# A minibinder against an immunity protein 30 domain

An arginine projects from a helix of the target, an immunity protein 30 domain-containing protein from Pseudomonadota, between a nonpolar patch and a surface bearing a histidine and several acidic residues. A 70-residue minibinder was modelled across this site. The structures, and every gain, loss or lack of effect described here, were computed rather than measured.

Target sequence: MDATYDHCLADLRREIETGGARPAVIDIAVNDLLEERRERLPSDLLSLLTDSAEYDEDMFSLIHTAETYDDIAYVRALLTVFPQLVSSSPRWASIVLMRVLNNPLTQAEMVVQLRTASAASKDATREMCDRINSVSPEFLSKTVPVTLTASE

Starting binder: NDDDDDLLLLLRFMQSQGSYAVYRRYRRFFNDPDNTMLDYYEVDGYVYALMKDKDGRYFIRKVPLEEVLQ

The binder's first helix lay against the target's Met98, Val135 and Phe139, and the following loop ran past the arginine, Arg99. Its second helix and sheet covered the target's Phe60 and His64. Each candidate was made by mutating the running best, initially the starting binder, and compared with it.

## 1. Tyrosine in place of Leu50

Leu50, on the binder's second strand, had no lasting contact with the target. With tyrosine there, predicted binding was weaker. The ring found no partner either, while binder Met14 lost its packing on the target's Phe60, Ile95 and Met98. The bulkier residue may have acted indirectly, by shifting the binder.

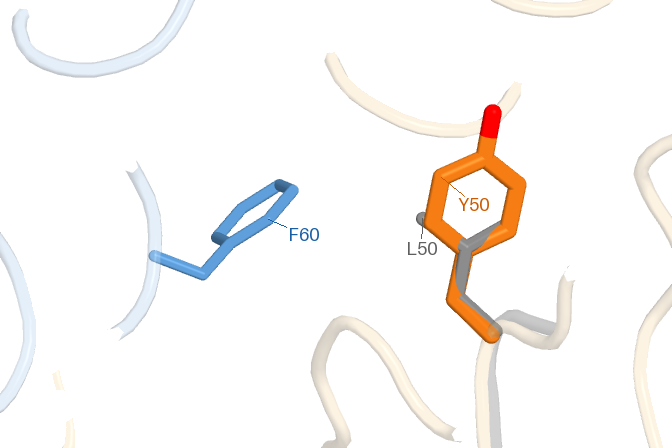
Tyrosine in place of Leu50, with target Phe60; old side chains are gray, new ones orange and target residues blue. Dashes in these pictures mark polar contacts in a single prediction; the text follows the consensus of the predictions, so the two can differ.

## 2. Mutations at 8, 10, 16 and 58

Glutamine replaced Leu8, phenylalanine Leu10, histidine Ser16 and aspartate Tyr58. On the target, Leu8 had rested against Val135 and Phe139, Leu10 had grazed Arg91 and Ile95, Ser16 had bonded to Arg99's backbone, and Tyr58 had hydrogen-bonded to Asp56 and Arg91.

The candidate was far inferior by the score and could not be placed reliably. Polar glutamine on a nonpolar patch, or aspartate near the target's Asp56, could have been responsible, but neither was tested alone.

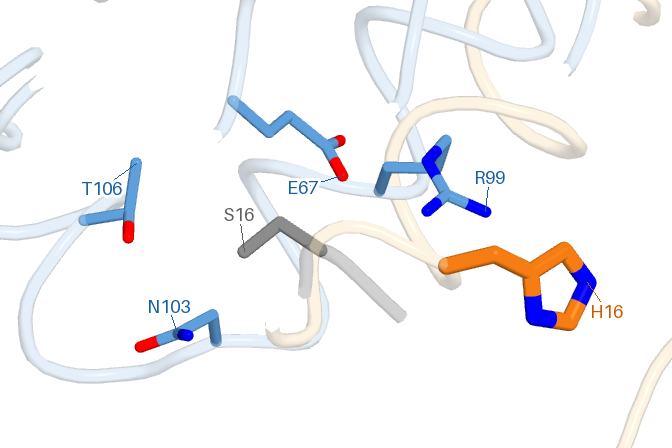
Histidine in place of Ser16, overlaid on the earlier pose, with target Glu67, Arg99, Asn103 and Thr106.

## 3. Mutations at 10, 14, 15 and 57

This candidate had isoleucine in place of Leu10, serine for Met14, aspartate for Gln15 and histidine for Arg57. Met14 had packed against the target's Phe60, Ile95, Met98 and Arg99, and Gln15's backbone had bonded to Arg99. Leu10 had made only glancing contact, and Arg57 nothing persistent.

The set was predicted to destabilize the complex. Ser14 kept a backbone bond to the target's Asn102 but none of methionine's packing, a plausible cost. Asp15 added contact with the target's Asn102 and Asn103, while Ile10 and His57 remained unengaged.

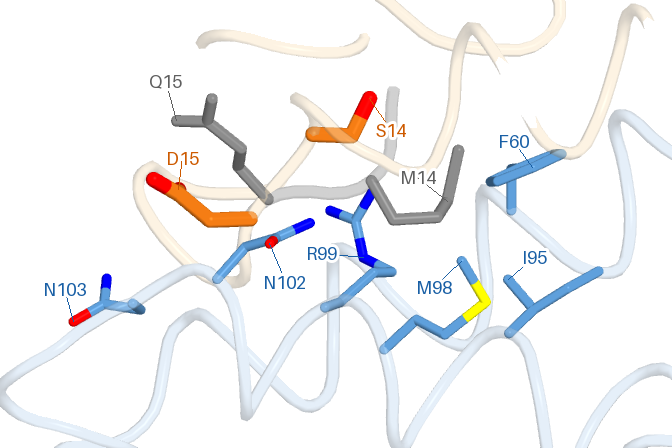
Serine and aspartate in place of Met14 and Gln15, with target residues including Met98, Arg99 and Asn102.

## 4. Threonine in place of Leu7

Leu7, in the binder's first helix, leaned on the target's Val135. Threonine made predicted binding much weaker. It held no contact of its own, and binder Leu8 and Leu11 lost packing on the target's Phe139 and Met98, respectively. A short, polar residue that disfavors helices probably unsettled the whole leucine face.

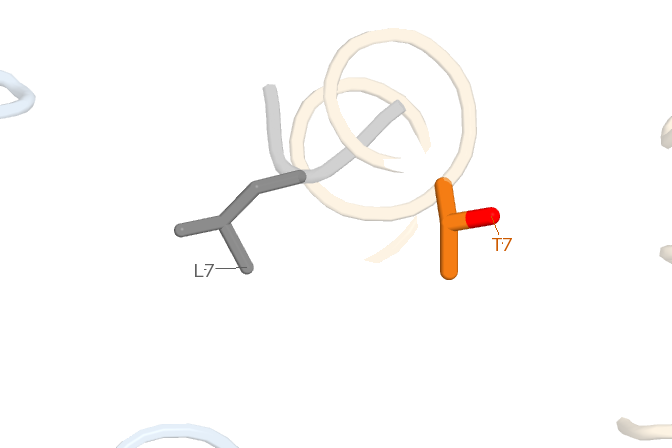
Threonine in place of Leu7, with the old binder overlaid on the new pose and no target residue close enough to draw.

## 5. Isoleucine in place of Leu10

Binder Leu10 only brushed the target's Arg91 and Ile95. Isoleucine, now introduced alone, was superior by the score and entered the running best. It packed against the target's Ile95, suggesting that a different branching pattern fitted this nonpolar surface better. Its accompanying mutations in candidate 3 had apparently masked the benefit.

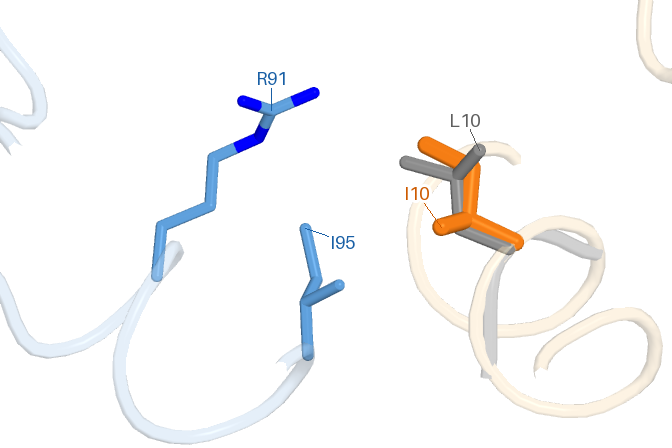
Isoleucine in place of Leu10, with target Arg91 and Ile95.

## 6. Mutations at 16, 39 and 52

Threonine replaced Ser16, tryptophan Asp39 and asparagine Lys52. Ser16 had lain against the target's Arg99 and Asn103. Asp39 had touched its Phe60, hydrogen-bonded to His64 and formed a salt bridge with Arg99, while Lys52 had paired with its Asp56.

Predicted binding became far weaker. Trp39 merely packed on the target's His64, and Thr16 and Asn52 scarcely reached the target. Removing the carboxylate that linked the target's histidine and arginine was a likely contributor, though it was not isolated.

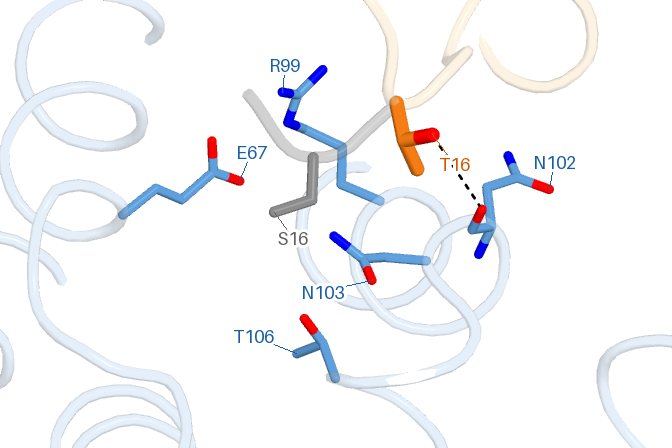
Threonine in place of Ser16, with target Glu67, Arg99, Asn102, Asn103 and Thr106.

## 7. Valine in place of Ile10

Binder Ile10 rested on the target's Ile95. Shortening it to valine was predicted to destabilize the complex greatly, and that contact disappeared. Valine shares isoleucine's branching but lacks one carbon, so the position seemed to need reach as well as shape.

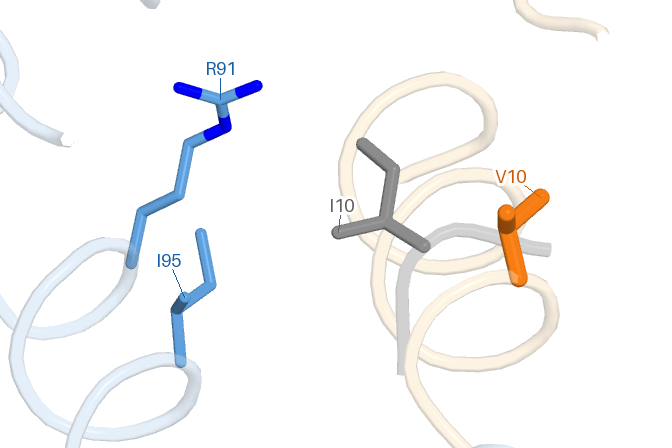
Valine in place of Ile10, with target Arg91 and Ile95.

## 8. Mutations at 14, 38 and 39

Glutamate replaced Met14, aspartate Leu38 and asparagine Asp39. All three original residues had touched the target's Phe60. Leu38 had also met its Asp56 and Glu57, and Asp39 had paired with its Arg99.

By the score the candidate was greatly inferior, and no dependable pose emerged. Acids in place of nonpolar packing, one beside the target's own carboxylates, probably combined badly with the removal of a salt-bridging charge.

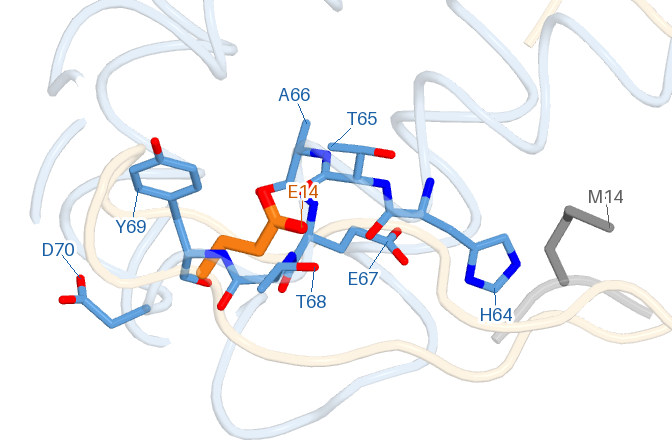
Glutamate in place of Met14, overlaid on the earlier pose, with target His64 through Asp70.

## 9. Phenylalanine in place of Arg12

Binder Arg12 packed against the target's Glu138 and Phe139 and formed a salt bridge with the glutamate. Phenylalanine gave much weaker predicted binding. The ring kept both neighbors and added the target's Met98 and Lys142, but the salt bridge vanished and binder Leu8, Ile10 and Leu11 each lost packing. It may have wedged the helix out of position.

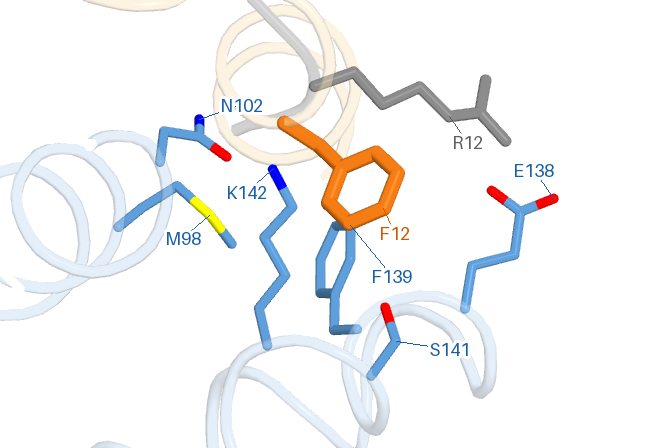
Phenylalanine in place of Arg12, with target residues including Met98, Glu138, Phe139 and Lys142.

## 10. Mutations at 14 through 17

The binder's loop received threonines in place of Met14 and Gln15, methionine for Ser16 and proline for Gln17. On the target, Met14 had spanned Phe60, Ile95, Met98 and Arg99, Gln15 and Ser16 had engaged Arg99, and Gln17 had skimmed Glu67 and Arg99.

Together they were predicted to stabilize the complex and were carried forward. Thr14 packed on the target's Met98 and Arg99, as serine had not, and hydrogen-bonded to Arg99. Thr15 bonded to the backbone of the target's Asn102. Met16 reached its Glu67, Tyr74, Val100 and Thr106, while Pro17 made little contact. Filling that pocket and adding hydrogen bonds plausibly helped, but the credit belonged to the group.

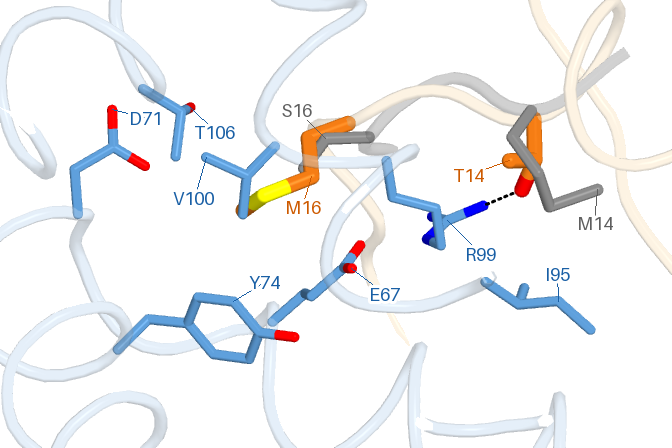
Methionine and threonine in place of Ser16 and Met14, with target residues including Glu67, Tyr74, Arg99, Val100 and Thr106.

## 11. Mutations at 8, 20, 36 and 58

Tyrosine replaced Leu8, alanine Tyr20, tryptophan Thr36 and isoleucine Tyr58. Tyr20 had packed among the target's Val30, Asn31, Leu34 and Thr65 and bonded to its Asp27 backbone. Leu8 had touched the target's Val135 and Phe139, Thr36 its Glu57 and Tyr58 its Asp56.

Predicted binding was very much weaker. Tyr8 gained a hydrogen bond to the target's Glu138 and Trp36 still touched its Glu57, but Ala20 hardly met the target and Ile58 lost hold. The space left by the Tyr20 ring was a likely, though unproven, cause.

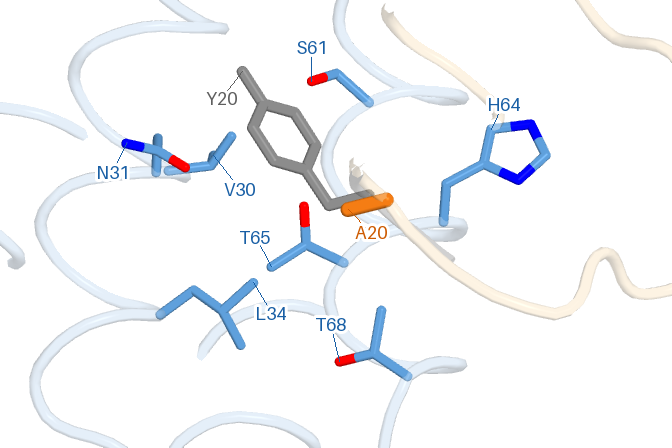
Alanine in place of Tyr20, with target residues including Val30, Asn31, Leu34 and Thr65.

## 12. Glutamate in place of Asp5

Asp5, early in the binder's first helix, had no regular partner on the target. Glutamate was inferior by the score. It found no partner either, and although backbone bonds from binder Met16 and Gly18 lapsed, the contacts offered no clear explanation.

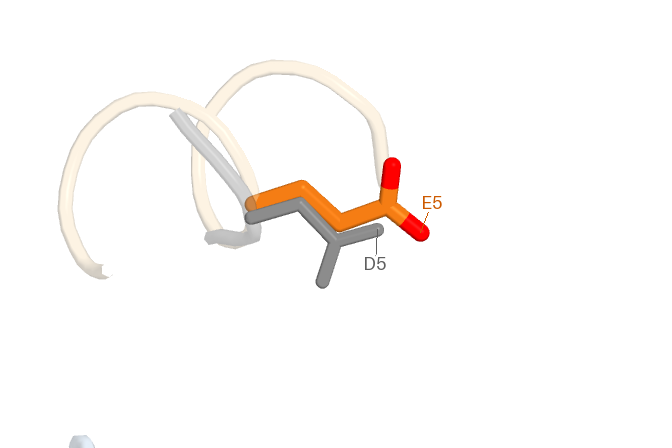
Glutamate in place of Asp5, with no target residue near enough to draw.

## 13. Tyrosine in place of Arg24

Arg24, in the binder's second helix, lightly touched the target's Asn31. Tyrosine was predicted to destabilize the complex. It only grazed the target's Asp27, and binder Tyr20 lost its backbone bond to target Thr68. Removing a positive charge facing an acidic target may have mattered.

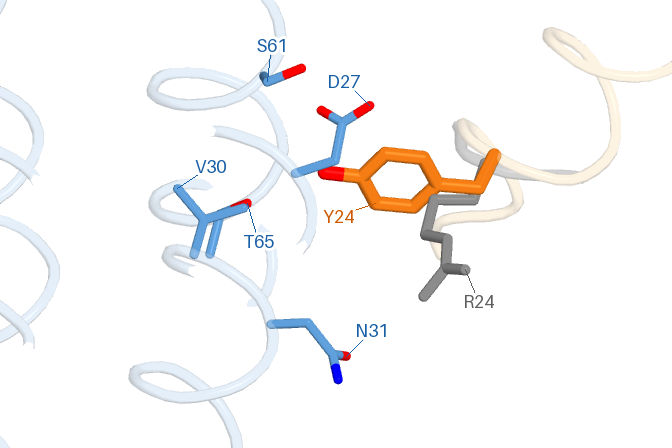
Tyrosine in place of Arg24, with target Asp27, Val30, Asn31, Ser61 and Thr65.

## 14. Mutations at 6, 41 and 65

Glutamate replaced Asp6, arginine Tyr41 and lysine Leu65, none of which had held a contact with the target. Predicted binding was stronger, and the candidate became the running best.

The new residues also stayed clear of the interface, and binder Lys52 even lost its salt bridge to target Asp56. Contacts did not explain the gain, although added positive charge might have complemented the acidic target from a distance.

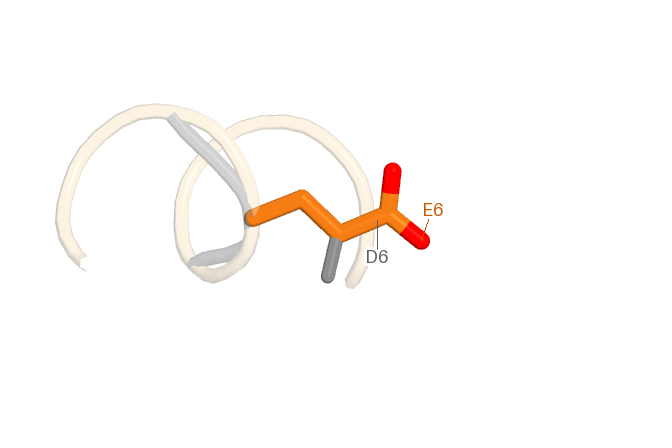
Glutamate in place of Asp6, with no target residue within drawing range.

## 15. Mutations at 8, 11 and 16

Tryptophan replaced Leu8, aspartate Leu11 and leucine Met16. The two original leucines had covered the target's Val135 and Phe139, with Leu11 also reaching Ile95 and Met98. Met16 had occupied the pocket beside the target's Tyr74.

The candidate was predicted to destabilize the complex severely, and its placement was uncertain. The cost of burying aspartate in a nonpolar patch was the leading suspect, though tryptophan's bulk or leucine's fit could have contributed.

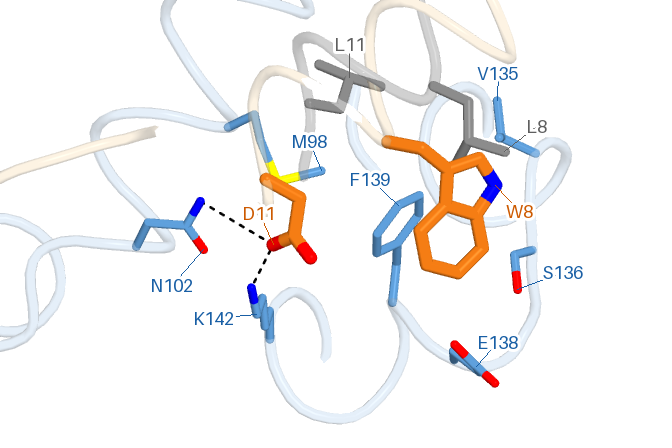
Aspartate and tryptophan in place of Leu11 and Leu8, with target residues including Met98, Val135 and Phe139.

## 16. Mutations at 12, 16, 17 and 43

Isoleucine replaced Arg12, phenylalanine Met16, alanine Pro17 and lysine Val43. Arg12 had paired with the target's Glu138 and Met16 had lain against its Tyr74. Pro17 had made slight contact, and Val43 nothing lasting.

Predicted binding was essentially unchanged, and the running best was kept. Ile12 touched only the target's Phe139. Phe16 occupied methionine's pocket and reached the target's Asp71, Ala17's backbone bonded to its Glu67, and Lys43 stayed free. Gains may have offset losses, or the Arg12 salt bridge may have mattered less than the helix packing disturbed in candidate 9.

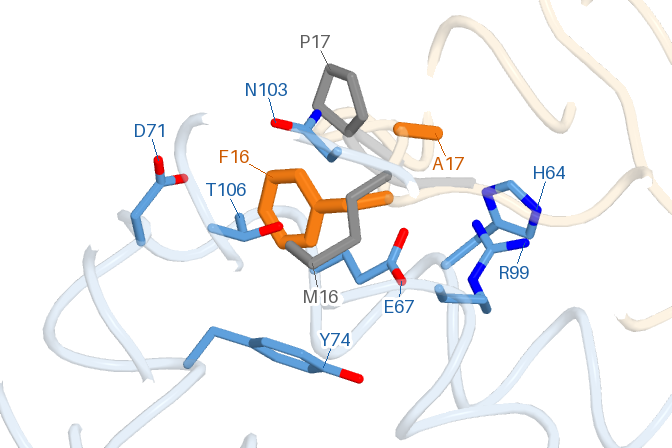
Phenylalanine and alanine in place of Met16 and Pro17, with target residues including Glu67, Asp71, Tyr74 and Arg99.

## What the predictions favored

Candidate 14 was the best overall, far superior to the start by the score and with a confidently predicted interface. It carried Glu6, Ile10, Thr14, Thr15, Met16, Pro17, Arg41 and Lys65.

Final binder: NDDDDELLLILRFTTMPGSYAVYRRYRRFFNDPDNTMLDYREVDGYVYALMKDKDGRYFIRKVPKEEVLQ

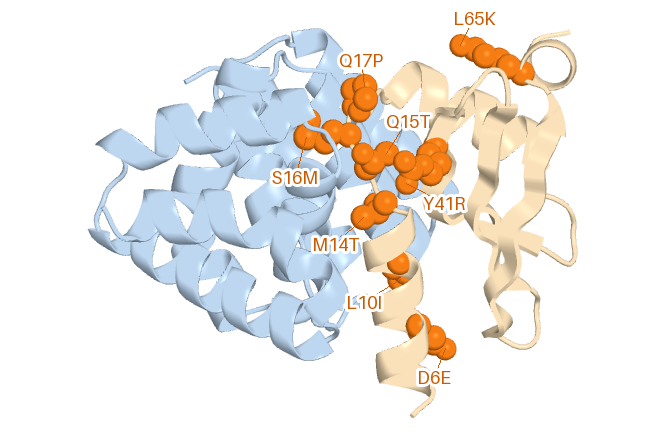
The final complex, with the target pale blue, the binder pale orange and side chains differing from the start as orange spheres.

The predictions favored an aliphatic helix face against the target's Ile95, Met98, Val135 and Phe139, with leucines at binder positions 7, 8 and 11 and isoleucine at 10. Beside the target's Arg99 and Asn102, they favored a loop with hydrogen-bonding threonines at 14 and 15 and a large nonpolar residue at 16, either methionine or apparently phenylalanine.

The best design also retained Tyr20 against the target's Val30 and Leu34, Leu38 on its Phe60, Tyr58 bonded to its Asp56, and Asp39 linking its His64 and Arg99. Support for these residues, as for the loop and Leu8 and Leu11, came only from grouped mutations. The predictions argued against shortening binder residues 7 or 10, putting aromatic rings in place of Arg12, Arg24 or Leu50, and, less directly, placing acids where nonpolar side chains met the target.